Scientist: The target is a RadC-like JAB domain-containing protein from Sphingobium: MRPQSPSWTKYLQCNEESPERAAIFFANHRAAIIDIWMIEGTKHSVSLPVKDIVQKSRHLRACQIMVIHTHPSGNPNPSPQDVTMTRLLAARLRQQRQRLTDHIILTHNRYFSFRSNRML

The starting design is an 85-residue minibinder: MSFVEMFKEIMSGAEGLREHVMALGFLELLKNSPEYRKDPELARITEEYYSLIHAAMRGDKSVTEEDLRRAHERLVRVIEEIESR

A model of the two together, with the target as the first chain:
């Protein structure tokens, strides 16, 4: 019996000592998740690999992409880099008729949604 | 992974608003699906859960953890019924 991949929910749990982490969900047009990509950054940032995400999304023939990203610092607000990378990702996905459905930033007790704040 | 499996995993080890907030991203995926557009009951139940999460996020104290849990369970049940067809 093969071991299962670690739960992405556990990967996104963090404490003050954790690095920033992100999970990138690739979904088809029926909202089924066809792949999950987990990345780890530094204690102060995670850099979304926009080119690689766009290439993988095209290869998978995904329809929607959703990102969940942690800020162990406790600050739920996106950094300027978070905003810039998110806007670039959304624009590149639109060019291939795909959608960045949301980017959610979580801390221990707070959160930020790009969609809810009308930044997508 | 199916939508049902995703929602069950979100709630499997946690209780509270953080896990329901994570669900917002997946609810947005669902709202962009043909099943959502074609099934008024699914749409209504999804919107109810979505609205409860947002109200809780704004600090609406009339929304309890039990309200959120029941809305989540109702959505899972409806999706299970749709997938079994």
């Amino acid at each position: 019996m093969r071991p299962q991949s670690p739960s992405w929910t556990k990967y996104l749990q963090c404490n003050e000592e954790s690095p920033e982490r992100a999970a990138i969900f690739f979904a088809n047009h029926r909202a089924a998740i066809i792949d999950i990509w987990m990345i780890e950054g530094t204690k102060h940032s995670v850099s979304l690999p926009v080119k690689d995400i766009v290439q993988k999304s095209r290869h998978l023939r995904a329809c929607q992409i959703m990102v969940i990203h942690t800020h162990p610092s406790g600050n739920p607000n996106p950094s300027p880099q978070d905003v810039t990378m998110t806007r670039l990702l959304a624009a590149r996905l639109r060019q291939q008729r795909q959608r960045l459905t949301d980017h959610i930033i979580l801390t221990h007790n707070r959160y930020f949604s790009f969609r809810s704040n009308r930044m997508l | 992974m199916s939508f049902v499996e995703m929602f069950k995993e979100i709630m499997s080890g946690a209780e509270g608003l953080r896990e329901h907030v994570m669900a917002l991203g997946f609810l947005e995926l669902l709202k962009n699906s043909p099943e959502y557009r074609k099934d008024p009951e699914l749409a209504r139940i999804t919107e109810e859960y979505y609205s409860l999460i947002h109200a809780a996020m704004r600090g609406d104290k009339s929304v309890t953890e039990e309200d959120l849990r029941r809305a989540h369970e109702r959505l899972v049940r409806v999706i299970e019924e749709i997938e079994s067809r």

Where does it sit?

Colleague: Mainly, its second helix lies across target strands bearing Phe25, Ile33, Met66, Ile68, Leu106 and Tyr111, while its first meets the target's Trp8. The target's Arg30, Gln64 and Arg99 line a polar rim. All structures and binding effects here are computational predictions, not experimental measurements. Each design mutates the best binder so far, the parent.

Scientist: What does Glu28→Gln/Leu29→Tyr do, in helix 2?

Colleague: It ranks far worse. Gln28, like the glutamate, only grazes the target. Tyr29 reaches the target's Ala31 and Ile33 but loses leucine's backbone hydrogen bond to Gln64, and the binder's Pro34 loses contact. The rigid ring may fit poorly.

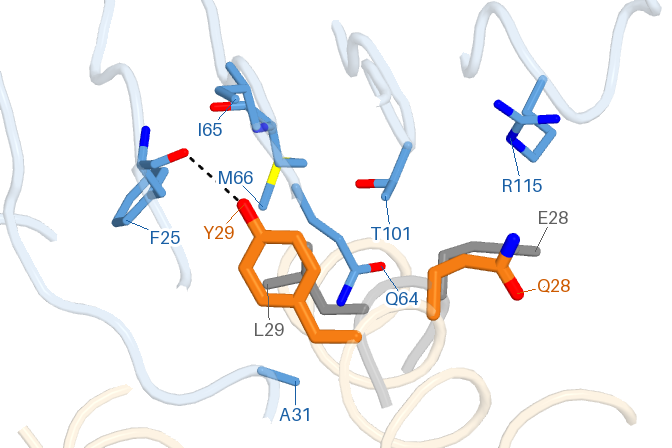
Leu29→Tyr/Glu28→Gln near target Gln64, Met66 and Thr101, with old side chains gray, new ones orange and target residues blue. Each close-up shows one of several predicted models, with close polar atoms joined by dashes; the text follows the consensus of the predictions, so the two can differ.

Scientist: And Phe3→Met/Leu29→Met?

Colleague: This ranks better and becomes the parent. Met3, in helix 1, keeps the contact with target Ala31. Met29 retains leucine's contacts, including the backbone bond, and adds the target's Ala31 and Ile65. A flexible hydrophobic chain plausibly suits that patch, though either mutation could contribute.

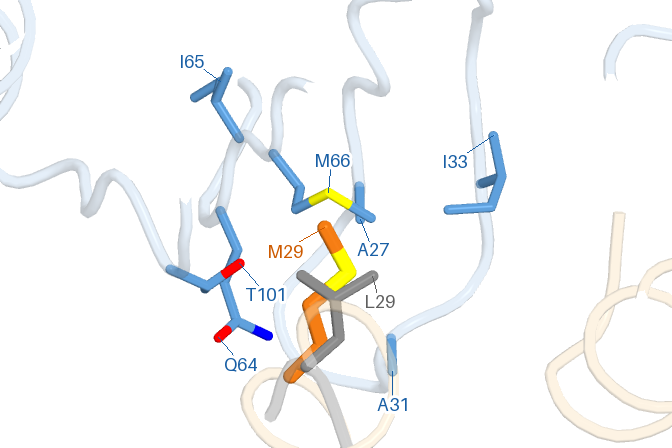
Leu29→Met among target Ala27, Gln64, Ile65 and Met66.

Scientist: What about Phe26→Asp/Asn32→Ser, in helix 2?

Colleague: It comes out far behind in the prediction, with no reliable placement. Phe26 covers the target's Trp8, Phe25, Ile33 and Met66, where burying a charge should be costly. Serine may also be too short for Asn32's hydrogen bonds to target Gln64 and Arg99.

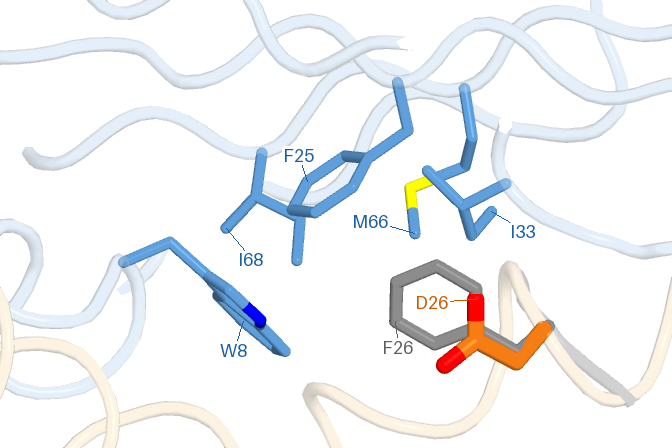
Phe26→Asp laid onto the parent's pose, by target Trp8, Phe25, Ile33 and Met66.

Scientist: How does Glu9→Ile/Met22→Ile/His54→Glu fare?

Colleague: The modelled interaction gets stronger, so all three carry forward. Ile22 meets the same hydrophobic target residues as methionine: Trp8, Ile68 and Leu106. Glu54, in helix 4, preserves the hydrogen bond to target Ser116. Ile9, in helix 1, only brushes Trp8, which glutamate rested against. The binder's Met57 gains target Phe112, but the contacts don't single out a cause.

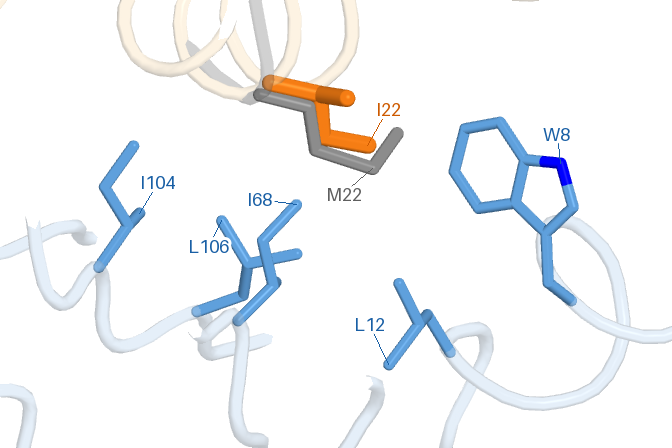
Met22→Ile beside target Trp8, Ile68 and Leu106.

Scientist: Then Ile9→Ser/Glu54→Tyr?

Colleague: That ranks worse. Ser9 gains a hydrogen bond to target Trp8, while Tyr54 still touches target Ser116 but no longer bonds to it. The binder's Asn32 also loses its bond to target Arg99. The new bond apparently doesn't repay the losses.

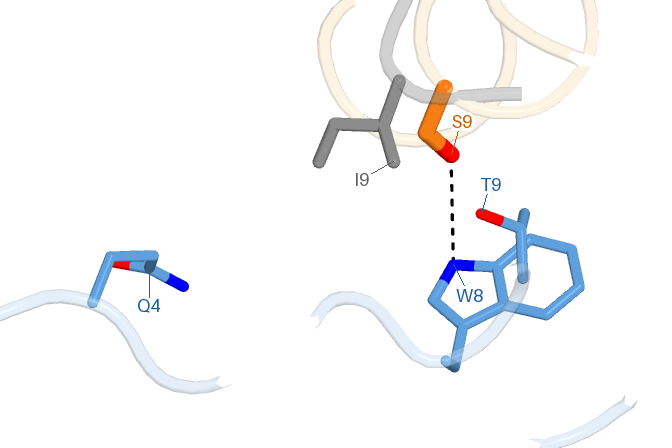
Ile9→Ser near target Gln4, Trp8 and Thr9.

Scientist: What happens with Ile22→Asp/Gly25→Leu?

Colleague: It is predicted to diminish binding sharply, and the pose becomes uncertain. Aspartate brings a charge to Ile22's hydrophobic site. The binder's Gly25 skims the target's Met66, Thr101 and Ile104, where leucine may find no room. Either could be responsible.

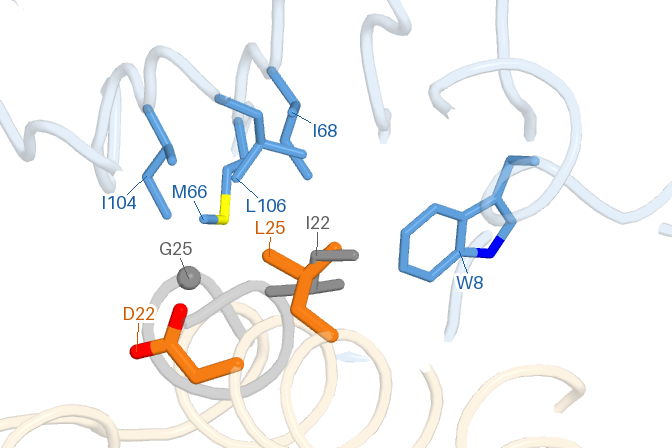
Ile22→Asp/Gly25→Leu facing target Trp8, Met66, Ile68 and Ile104.

Scientist: And Met29→Asn/Glu35→Trp?

Colleague: This ranks far worse, and the binder adopts a different pose. Asn29 abandons methionine's patch around target Met66 and bonds to the backbone of target Leu12 and Cys14. Trp35, in helix 3, forfeits the salt bridge to target Arg30 without finding a lasting partner. Both original anchors are gone.

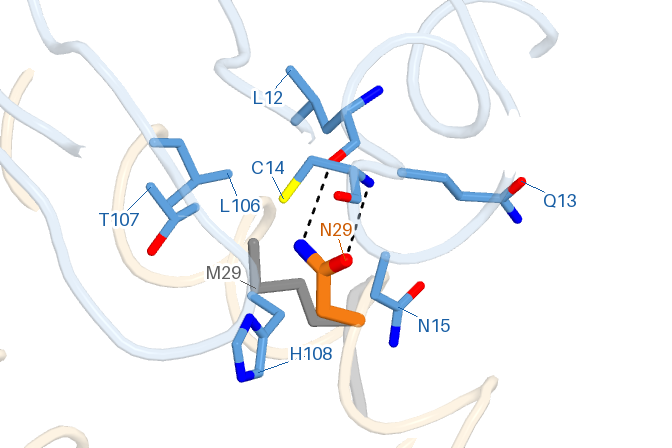
Met29→Asn near target Leu12, Cys14 and His108, with the parent laid onto the variant's pose.

Scientist: What of Arg18→Leu/Phe26→Tyr, in helix 2?

Colleague: The modelled interaction gets weaker. Leu18 touches the target's Leu12, Gln13 and Leu106 but cannot reproduce arginine's hydrogen bond to the Leu12 backbone. Tyr26 bonds to the target's Ala31 backbone and leaves Phe25 and Met66, so its hydroxyl may draw the ring off the hydrophobic surface.

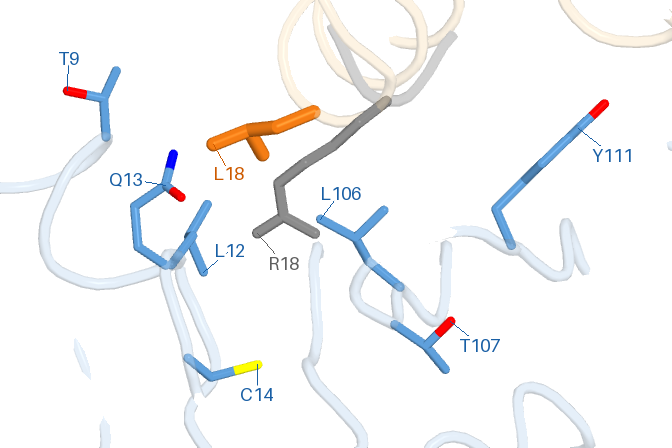
Arg18→Leu near target Leu12, Gln13 and Leu106.

Scientist: How about Met3→Leu/Arg18→Ile/Glu28→Gln?

Colleague: It comes out behind in the prediction. Leu3 keeps touching target Ala31, but Ile18 loses the backbone bond and hardly reaches the target. Gln28 exchanges this parent's salt bridges to target Arg99 and Arg115 for a hydrogen bond to Asp102. Either change could matter.

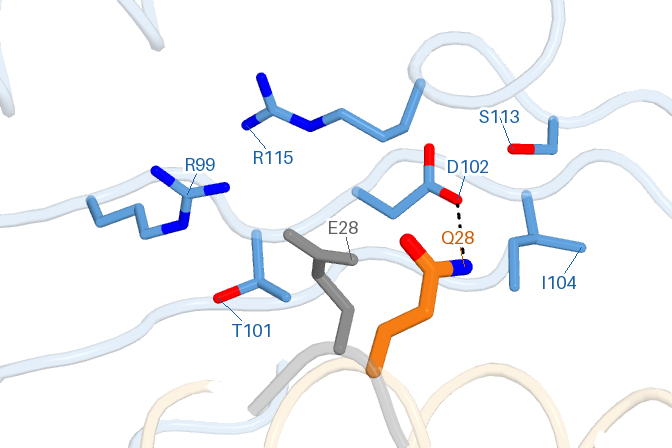
Glu28→Gln near target Arg99, Asp102 and Arg115.

Scientist: And Gly25→Val/Glu28→Gln/Asn32→Leu?

Colleague: The combination is predicted to be very harmful. Gln28 makes the same exchange, and Leu32 touches target Gln64 and Arg99 without asparagine's hydrogen bonds. Val25 presses against the target's Met66, Ile68 and Ile104, while the binder's Ile22 loses Ile68. Perhaps the added bulk displaces the helix.

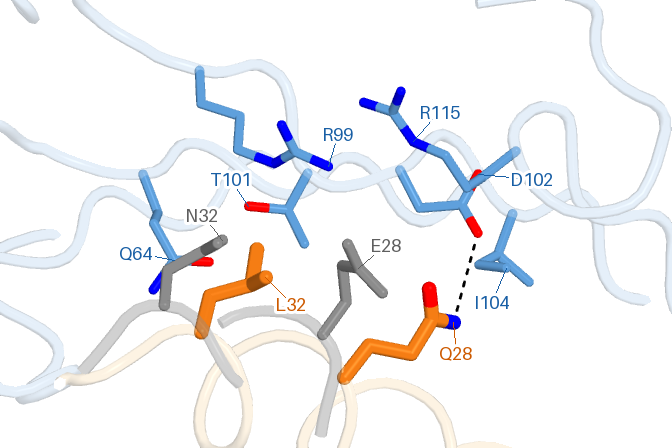
Asn32→Leu/Glu28→Gln near target Gln64, Arg99 and Asp102.

Scientist: What does Glu28→His/Met57→Ala give?

Colleague: A design that ranks worse. His28 gives up the salt bridges, bonds to target Asp102 and stays against Arg115. Ala57, in helix 4, keeps target Tyr111 but loses Phe112, so it probably covers less of that aromatic surface.

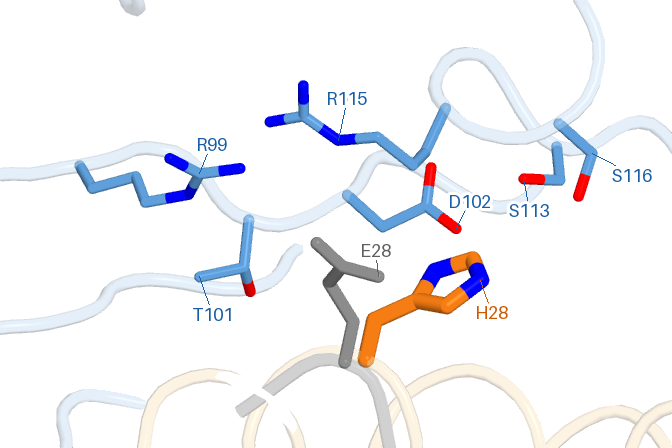
Glu28→His near target Arg99, Asp102 and Arg115.

Scientist: And Arg18→Ile/Phe26→Ile?

Colleague: The modelled interaction gets much weaker. Ile18 moves to target Leu106 and His108, without the Leu12 bond. Ile26 loses target Phe25 and Ile33 and only grazes Met66. Being hydrophobic seems insufficient there without the ring's reach.

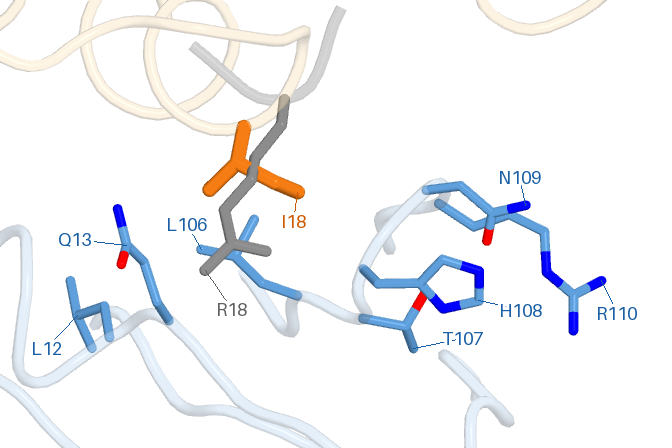
Arg18→Ile near target Leu12, Leu106 and His108.

Scientist: What about Glu5→Lys/Met29→Asn?

Colleague: It ranks far worse, with no dependable pose. Glu5, in helix 1, has no lasting target contact, so suspicion falls on Asn29. A short polar amide is a poor substitute for methionine against the target's Ala27, Ile33 and Met66.

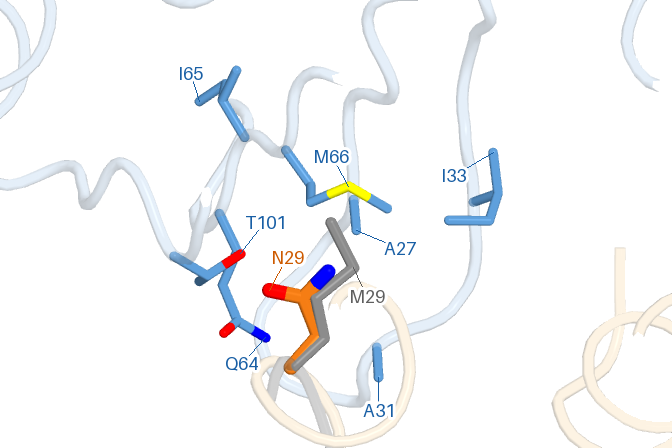
Met29→Asn laid onto the parent's pose, by target Ala27, Ile33 and Met66.

Scientist: How does Glu28→His/Tyr50→Glu do?

Colleague: It is predicted to boost binding and becomes the parent. His28 again replaces the salt bridges with a bond to target Asp102, lying against it and Arg115. Glu50, in helix 4, makes no stable contact where tyrosine brushed target Arg115 and Ser116, though its charge might complement that arginine at a distance. Neither is isolated, but the result casts suspicion on Ala57 in the earlier histidine design.

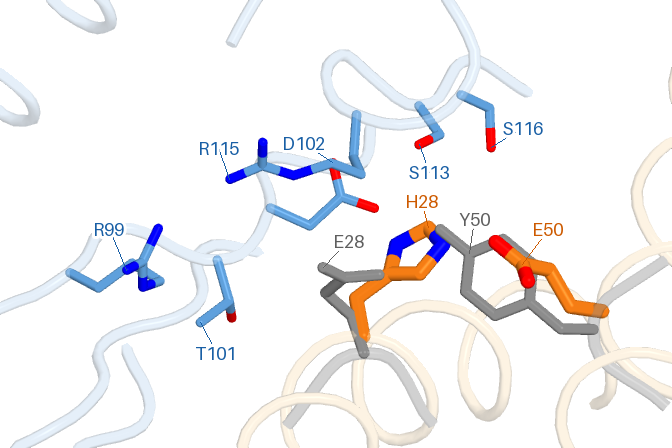
Glu28→His/Tyr50→Glu near target Asp102, Arg115 and Ser116.

Scientist: Then Arg18→Gln/Asn32→Asp?

Colleague: This pair is predicted to be harmful. Gln18 trades the bond to target Leu12 for a backbone hydrogen bond with Tyr111. Asp32 gains a salt bridge to target Arg99 but loses the Gln64 bond, and the binder's Met29 leaves target Thr101. Charge pairing apparently doesn't compensate.

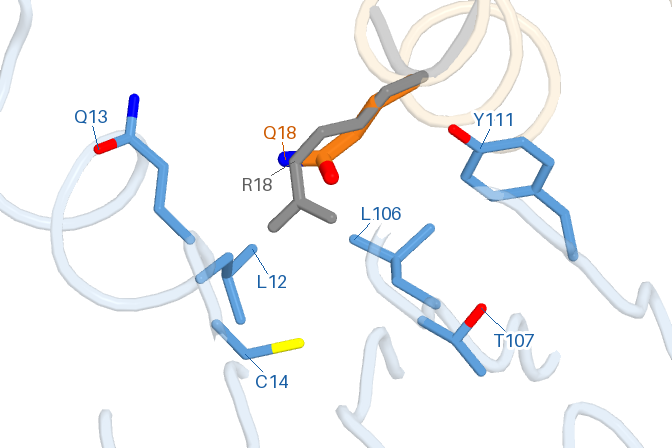
Arg18→Gln near target Leu12, Leu106 and Tyr111.

Scientist: And Met1→Leu/Arg18→Ile?

Colleague: It comes out far behind in the prediction. At the binder's N-terminus, Leu1 preserves the backbone-to-backbone bond with target Ile33. Ile18 is the likelier cause, since it leaves the target's Leu12, Gln13 and Tyr111 for His108 and Asn109.

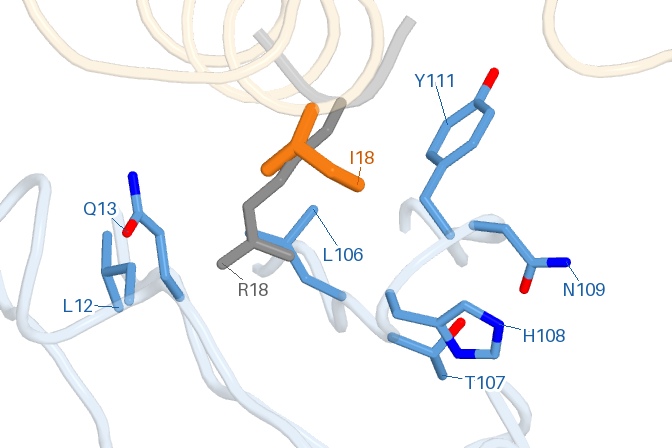
Arg18→Ile near target Leu12, His108 and Asn109.

Scientist: What about Val21→Gly/Gly25→Glu, in helix 2?

Colleague: That ranks far worse, and the binder cannot be placed with confidence. Gly21 removes the side chain resting on target Tyr111 and may loosen the helix. Glu25 would put bulk and negative charge beside the target's Met66, Ile104 and acidic Asp102.

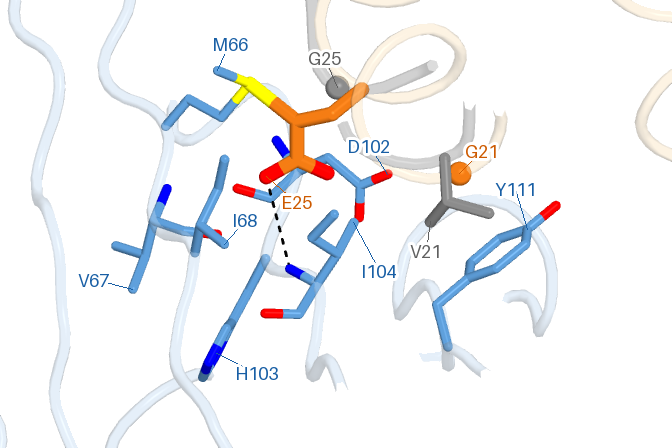
Gly25→Glu/Val21→Gly near target Met66, Asp102, Ile104 and Tyr111.

Scientist: And Ile10→Leu/Arg18→Tyr/Asn32→Glu?

Colleague: The modelled interaction gets weaker. Tyr18 keeps the bond to target Leu12 and adds others to Gln13 and Tyr111. Glu32 swaps the bond to target Gln64 for salt bridges to Arg99 and Arg115. Leu10, in helix 1, loosens its contact with target Trp8. The losses may matter, but with so much gained, the contacts don't clearly explain the result.

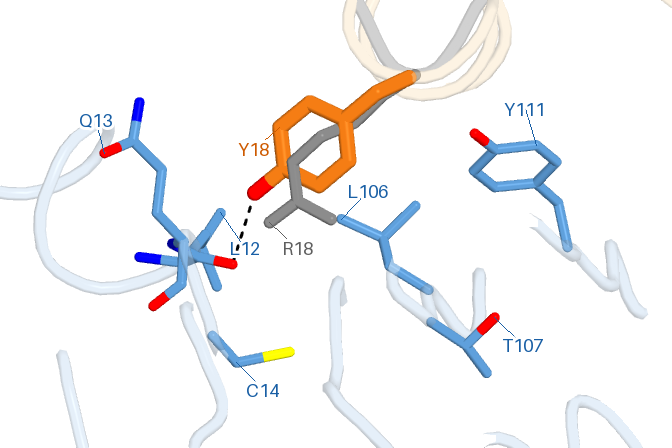
Arg18→Tyr near target Leu12, Gln13 and Tyr111.

Scientist: How does Arg18→Gln/Met57→Ala compare?

Colleague: It is predicted to diminish binding. Gln18 bonds to the backbone of target Thr107 instead of Leu12, and Ala57 again loses target Phe112. Both shorter side chains may fall short of the original partners.

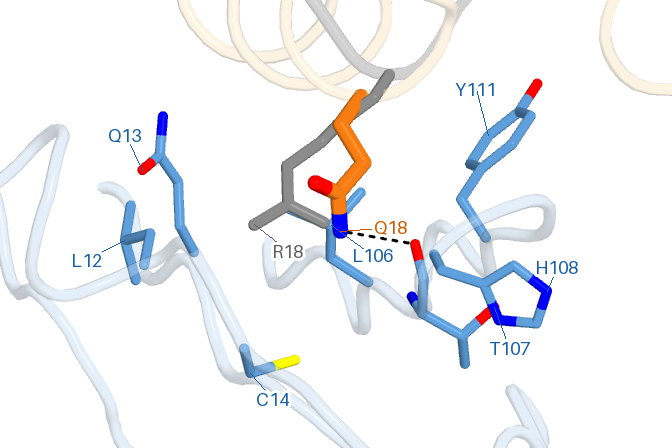
Arg18→Gln near target Leu106, Thr107 and His108.

Scientist: Which design is best overall?

Colleague: The one carrying Phe3→Met/Glu9→Ile/Met22→Ile/Glu28→His/Leu29→Met/Tyr50→Glu/His54→Glu. It ranks far better than the start and has a confidently predicted interface: MSMVEMFKIIMSGAEGLREHVIALGFLHMLKNSPEYRKDPELARITEEYESLIEAAMRGDKSVTEEDLRRAHERLVRVIEEIESR

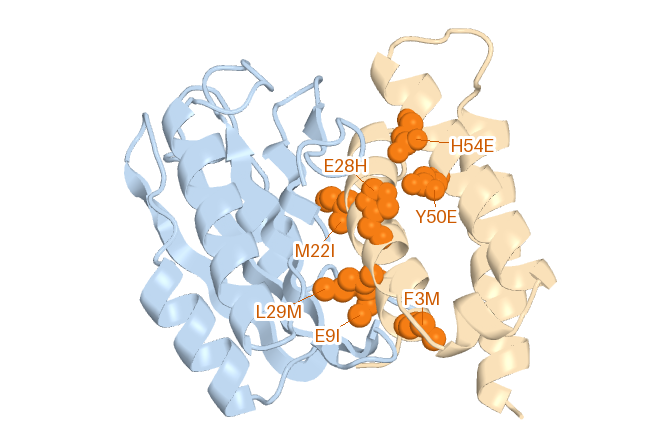
The final complex, target pale blue and binder pale orange, with side chains that differ from the start as orange spheres.

Scientist: So what does this target want from a binder?

Colleague: The predictions favor a hydrophobic face on helix 2: Ile22 against the target's Trp8, Ile68 and Leu106, Phe26 over Phe25, Ile33 and Met66, and flexible Met29 reaching toward Ile65. Between them, binder position 25 seems to need glycine's small size. The binder's Val21 and Met57 cover target Tyr111, with Met57 extending to Phe112, while Met6 and Ile10 cover target Trp8.

Around that core they favor specific polar pairs, each binder to target: Arg18 to the Leu12 backbone, His28 to Asp102, Asn32 to Gln64, Glu35 to Arg30 and Glu54 to Ser116.

They disfavor charged or small polar side chains at binder positions 22, 26 and 29, bulk at 25, trimming Met57 and replacing Arg18. Because the mutations come in groups, these preferences are inferences, and extra hydrogen bonds or salt bridges alone don't ensure stronger predicted binding.